Side-chain replacements in a minibinder against a cupin domain-containing protein

The target is a cupin domain-containing protein from Actinomycetota.

Target sequence: MGPYTIFHAHELDWQPRREGDPRLAAGLADGLTQSRANLFRYPPGAVGRRHVDPIQEEVFVVLAGTLTVHLGEGDAPERHELAAGSVLAVRPGTALQLSNRGEEELRLFIYGAPPERGETTFLPPIG

Starting binder sequence: NKFITFRNKLKKLAKVFEDLDEEDKKKILELQKEADKIGEDENKLAKLMREIKKLVEKVLKKVKDKKKKEKIEEAFFPLRSVYTNMSPQ

Predicted complex (target, then binder):
């Protein structure tokens, strides 16, 4: 394995997250050993899984479109709209849900460390 | 299916362990057996991956042959990558 990996845009391996999930992700883990990274495409209306990880911190960069993020537990978490160019950093133990509530495709770069997650709690989604 | 891909890559890692000491060989086979029982439980898979990583790190400290270390890493890294792509996101 070489000391660097270039992921040219046309070489990105866009894959569905799960059956029935409209989101696409391109994994960048093959280029990294101490962290993990993915590119995401959220079509309009796509909703990510609401969850809490006890050990991974994450950084989210909005590349295009508008990110809706819900932060915190319970039925009335904080809601934020983040325009392209915005950066969100989240410490372990913070409940979060990402979604595209707009009409344009949302594109994100998501970076996290350490690369192995802890025991994740999945929460009821926010609407 | 990424769970099937994970199990296949774990099988390849276990093959690389076949000429290691009996303790390490037995342990990787136990972890393969555990993987078959997990199904698609993401949290059990995460716990299993941590055990696999711990075992691989222990083995890499013991093995002196550079070529053997490279074969272990070449089998382990793709397994870790498949797992990492199954993130909670």
């Amino acid at each position: 394995m070489g000391p660097y990996t270039i992921f040219h845009a046309h070489e990105l391996d866009w894959q569905p997250r799960r059956e029935g999930d409209p989101r696409l992700a391109a994994g960048l883990a093959d280029g990294l050993t101490q962290s993990r990274a993915n590119l995401f495409r959220y079509p309009p209306g796509a909703v990510g899984r609401r969850h809490v990880d006890p050990i991974q911190e994450e950084v989210f960069v909005v590349l295009a479109g508008t990110l809706t993020v819900h932060l915190g537990e319970g039925d009335a978490p904080e809601r934020h709209e983040l325009a392209a160019g915005s950066v969100l950093a989240v410490r372990p133990g913070t409940a979060l849900q990402l979604s595209n509530r707009g009409e344009e495709e949302l594109r994100l770069f998501i970076y996290g460390a350490p690369p192995e997650r802890g025991e994740t709690t999945f929460l009821p989604p926010i609407g | 299916n990424k769970f099937i891909t994970f199990r296949n890559k774990l099988k390849k890692l276990a093959k690389v362990f076949e000429d290691l000491d009996e303790e390490d060989k037995k342990k990787i086979l136990e972890l393969q057996k555990e993987a078959d029982k997990i199904g698609e439980d993401e949290n059990k898979l995460a716990k299993l991956m941590r055990e696999i990583k711990k075992l691989v790190e222990k083995v890499l400290k013991k093995v002196k042959d550079k070529k053997k270390k490279e074969k272990i890493e070449e089998a382990f890294f793709p397994l870790r990558s498949v797992y990492t792509n199954m993130s909670p996101q």

All structures and binding effects described here are predicted by computation, and none is measured in a laboratory.

(1) N8S/F77H/T84A/Q89N is predicted to strengthen binding over the starting design and becomes the running best. At the binder's C-terminus, the shorter N89 still lies against target F40 and I110 and hydrogen-bonds to E58, though the bond to H51 goes. In helix 4, A84 only grazes target A29 and R36, where threonine packed, and H77 inherits the contact with M1. Position 8 is outside the interface. The smaller side chains may fit more easily, but no replacement can be credited alone.

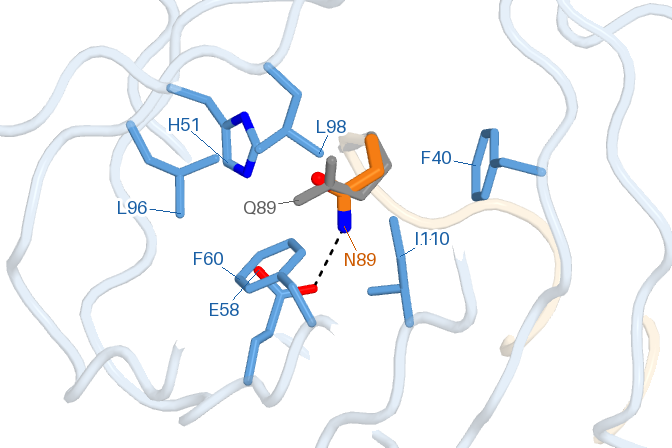
Q89N, with the old side chain in gray, the new in orange, and target residues including F40, H51, E58 and I110 in blue. In every panel, a dashed line is a polar contact in that particular model; a bond that most other predictions lack is treated as absent in the text.

(2) E42F/R50W/N85D/P88Q scores far below the running best. No reliable placement emerges for this variant, so its contacts are unknown. Plausible costs are the loss of binder E42, which pairs with target R49 and R117, and of the P88 ring, which nestles among target H51, R117, T120 and F122.

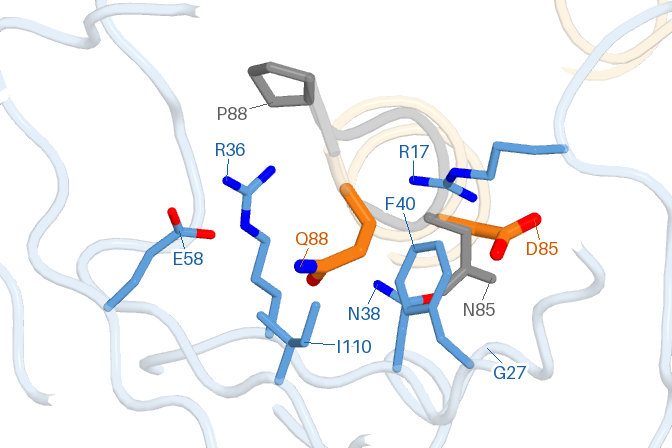
P88Q and N85D, laid onto the earlier design's pose, with target residues including R17, G27, R36 and N38.

(3) S81M/N89V brings a predicted loss. In helix 4, M81 still touches target A29 and D30 but lacks serine's hydrogen bond to D30. V89 reaches target L98 and I110 while giving up F40 and the bond to E58. Nonpolar contact seems a poor exchange for these polar bonds.

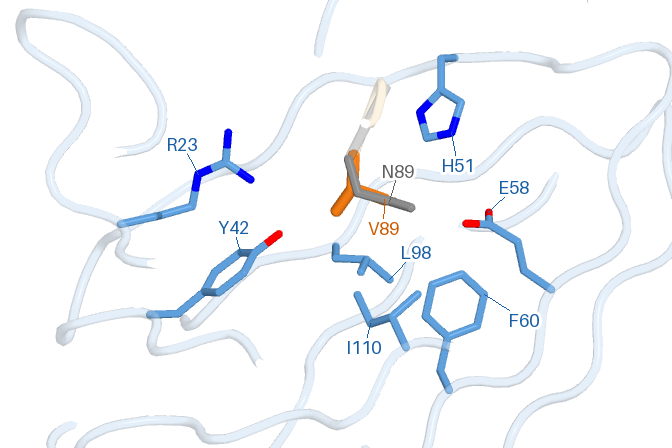
N89V among target residues including R23, E58, L98 and I110.

(4) K2P/K47R/Y83H scores above the running best and is carried forward. In helix 3, R47 forms a salt bridge with target E119, where lysine had no lasting partner. H83 keeps tyrosine's contact with target E116 and its bond to the R117 backbone, and now also rests against R117. P2 removes a positive charge near target R17. Better charge matching may explain part of the gain.

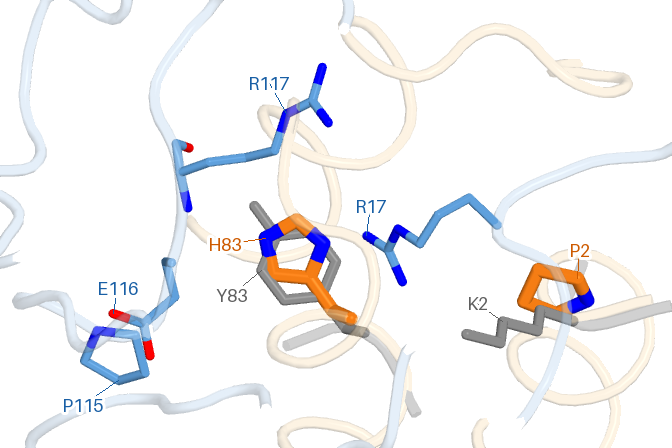
Y83H and K2P with target R17, P115, E116 and R117.

(5) S81R/N85Q is expected to hurt binding. R81 gains a salt bridge with target D30 but gives up serine's hydrogen bonds to A29 and D30. The longer Q85 loses contact with target G27 and a bond to the A29 backbone. This stretch appears to suit short polar side chains.

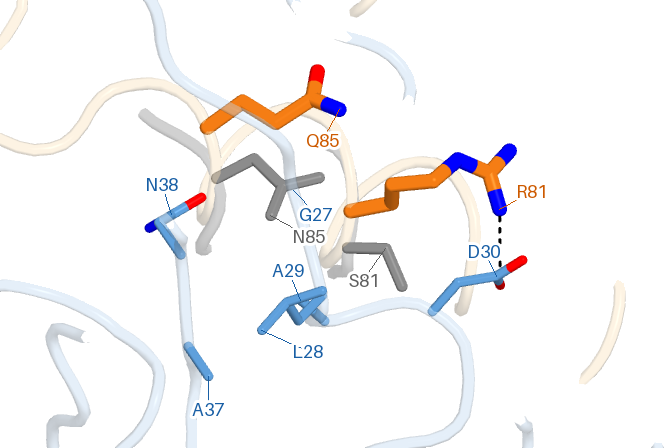
N85Q and S81R beside target residues including G27, A29 and D30.

(6) For R47P/K53E, the predicted effect is strongly negative. The binder loses its salt bridges from these positions to target E119 and E116, and E53 sets a negative charge beside the already negative E116. Proline, which has no backbone NH to donate, may also disturb helix 3.

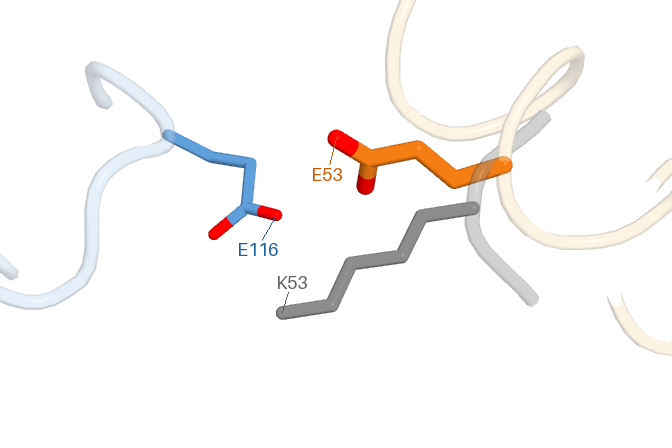
K53E beside target E116.

(7) K53M/S81T is predicted to weaken binding. M53 stays against target E116 but cannot pair with its charge. T81 retains a hydroxyl yet loses the hydrogen bonds to target A29 and D30, perhaps because branching restricts its orientation. At both sites, packing survives while the polar interaction disappears.

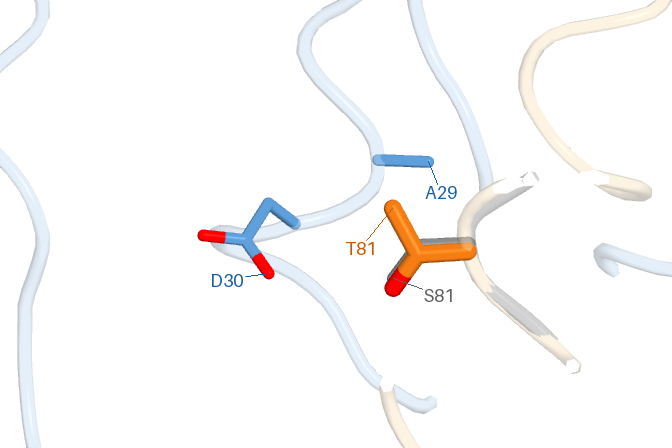
S81T with target A29 and D30.

(8) R47K/R80Q/A84N/N89H gives a large predicted loss. K47 lets go of target E119, and Q80 leaves T33 to bond with E116. The backbone of binder N84 bonds to target R36. H89 keeps the bond to target E58 and touches more of the surrounding pocket, including F60, L96 and L98. Fuller occupancy apparently either strains the fit or fails to offset the other changes.

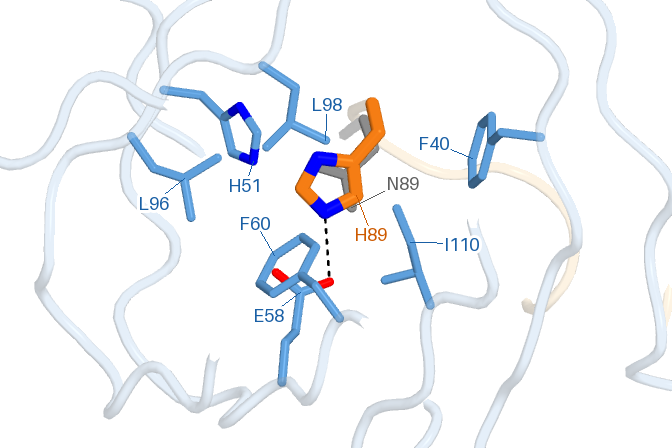
N89H among target residues including E58, F60, L96 and L98.

(9) K69R/L79V is expected to help binding, and both replacements join the running best. Neither helix 4 position has a persistent target contact before or after. Elsewhere, binder R80 gains contact with target P115, while binder S81 loses its bond to the target A29 backbone. These shifts do not readily explain the gain.

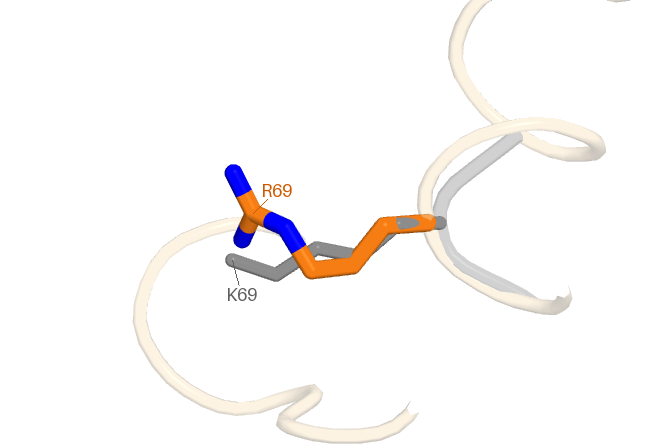
K69R, with no target residue near enough to be drawn.

(10) E42D/R47M/N89L is predicted to weaken binding greatly. D42 preserves the salt bridges with target R49 and R117, but M47 loses hold of E119. L89 spreads across more of the target's pocket without bonding to E58. The missing polar interactions are plausible causes, along with the weaker engagement of binder H83 with target E116 and R117.

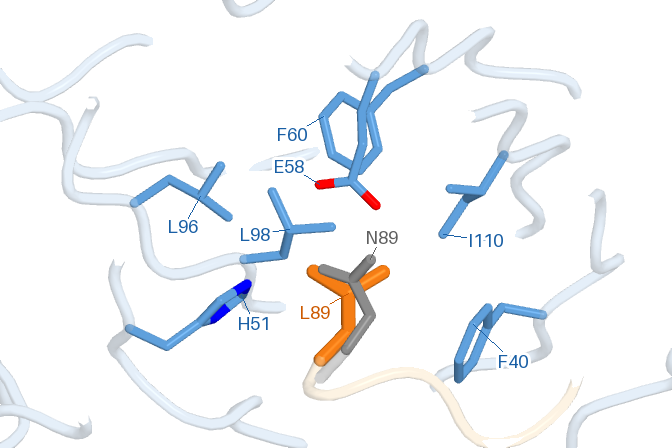
N89L among target residues including F40, H51, E58 and F60.

(11) With R47N/H83R, the design scores far below the running best. N47 reduces the salt bridge with target E119 to a hydrogen bond. R83 brings positive charge close to target R117 and loses histidine's bond to that residue's backbone, as does binder R50. Although the target loop carries glutamates, its arginine probably makes position 83 a poor place for a cation.

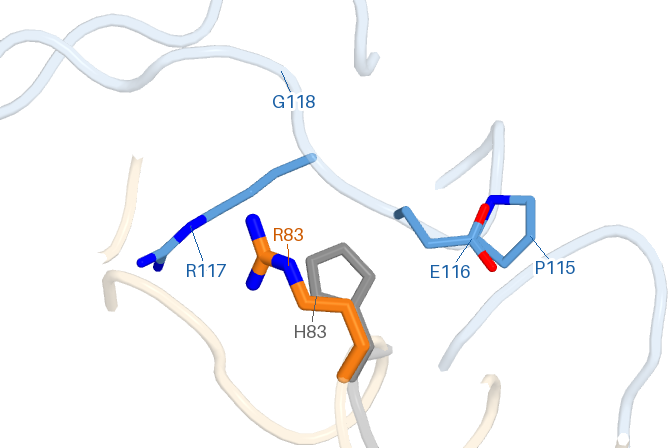
H83R with target P115, E116, R117 and G118.

(12) E42D/R80V/N89H has a strongly negative predicted effect. The shorter D42 here pairs with target R117 but no longer with R49, and V80 keeps P115 while losing T33. H89 again contacts the pocket broadly and bonds to target E58. The recurrence casts suspicion on histidine's bulk, although the accompanying replacements could be responsible.

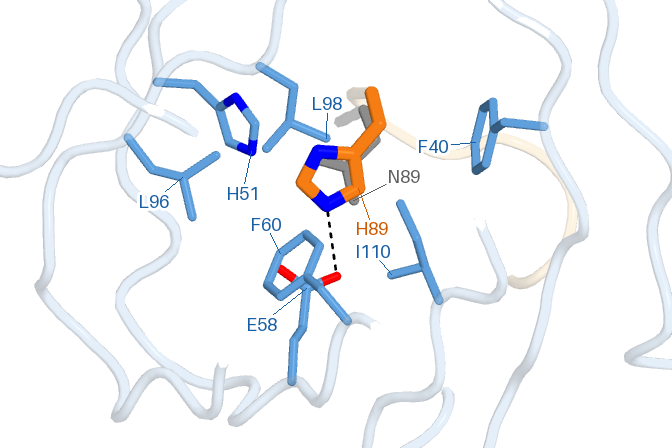
N89H with target residues including F40, H51, E58 and I110.

(13) K53Y/P88W is expected to hurt binding badly. Y53 merely brushes target E116, and the salt bridge is gone. In the binder's tail, W88 keeps proline's packing partners and bonds to target T120, but loses the backbone bond to R49. Binder E42 and A46 also part from target R117, suggesting that the large indole crowds this region.

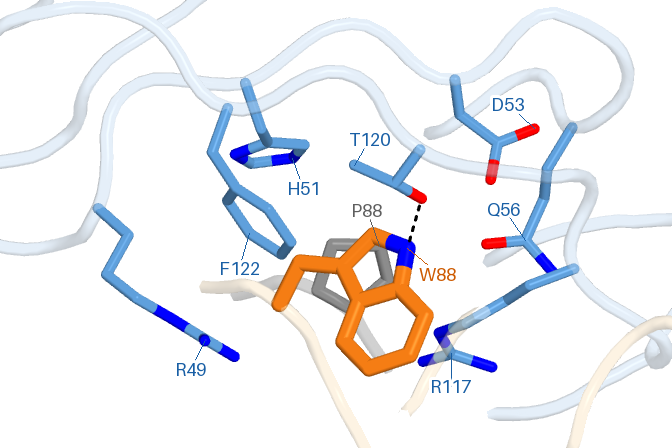
P88W among target residues including R49, H51, R117, T120 and F122.

(14) E42R/R47K produces a large predicted loss. Reversing the charge at binder position 42 places an arginine beside target R49 and R117, presumably turning attraction into repulsion. K47 again fails to hold target E119, so helix 3 loses salt bridges at both positions.

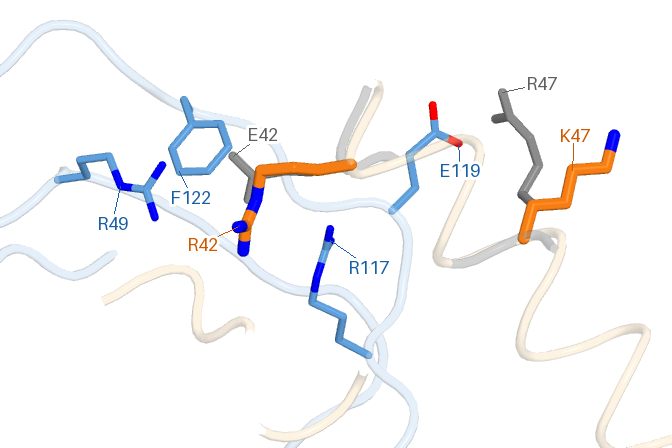
E42R and R47K with target R49, R117, E119 and F122.

(15) H77Q/N85L/N89F scores far below the running best. Q77 trades contact with target D30 for bonds to the A29 and L32 backbones. L85 cannot reproduce asparagine's bonds to the backbone of target L28 and A29. F89 packs widely in the pocket but offers target E58 no hydrogen bond. Unsatisfied polar groups may outweigh the added packing.

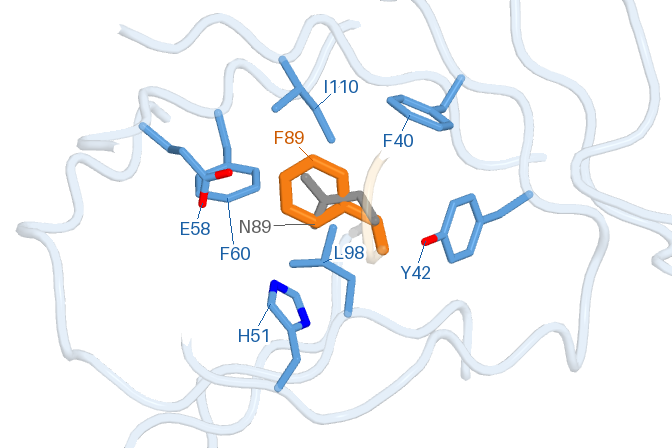
N89F among target residues including F40, H51, E58 and F60.

(16) A46Q/S81H is predicted to weaken binding sharply. Both replacements add hydrogen bonds, Q46 to the target R117 backbone and H81 to target A29 and D30. However, binder R50 loses its own bond to that backbone, and binder H77 separates from D30. The larger side chains may simply displace useful neighbours.

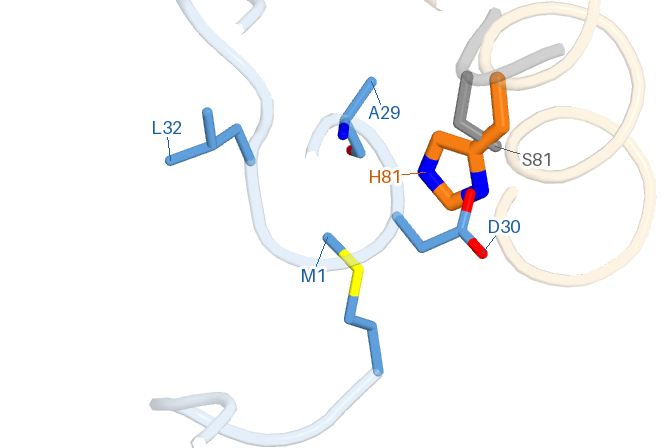
S81H with target M1, A29, D30 and L32.

The best design overall is variant 9, which carries K2P/N8S/K47R/K69R/F77H/L79V/Y83H/T84A/Q89N. It is predicted to bind far more strongly than the starting design, and its interface is modelled with confidence.

Final binder sequence: NPFITFRSKLKKLAKVFEDLDEEDKKKILELQKEADKIGEDENKLARLMREIKKLVEKVLKKVKDKKKREKIEEAFHPVRSVHANMSPN

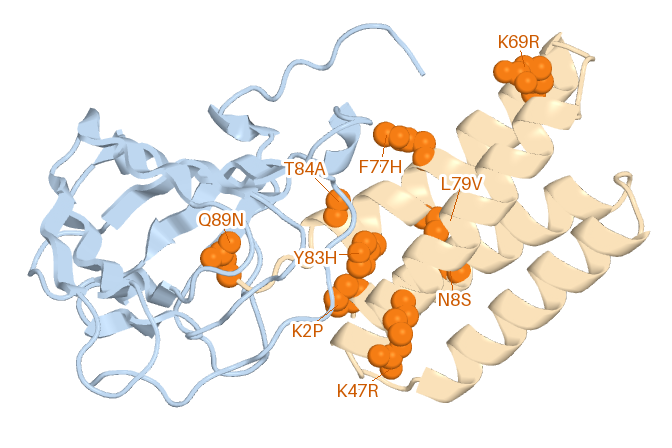
The final complex, with the target in pale blue, the binder in pale orange and side chains that differ from the start as orange spheres.

The predictions favor an interface carried by binder helices 3 and 4 and the C-terminal tail. Because every variant combines replacements, the preference at each position is an inference. Helix 3 does best with long, complementary charged side chains: E42 for target R49 and R117, R47 and R50 for target E119, and K53 for target E116, with a small A46 among them.

On helix 4, the predictions favor histidine at 77 and 83, facing target D30 and R117 respectively, and compact S81, A84 and N85, the last bonding to the target backbone at L28 and A29. In the tail, they favor P88 against target H51 and F122, and a small amide, N89, that bonds to target E58 within a largely hydrophobic pocket. They argue against like charges near target R49, E116 or R117, shorter side chains at binder position 47, added bulk at 81, 85 or 88, and hydrophobic or aromatic residues at 89, even when these touch more of the target.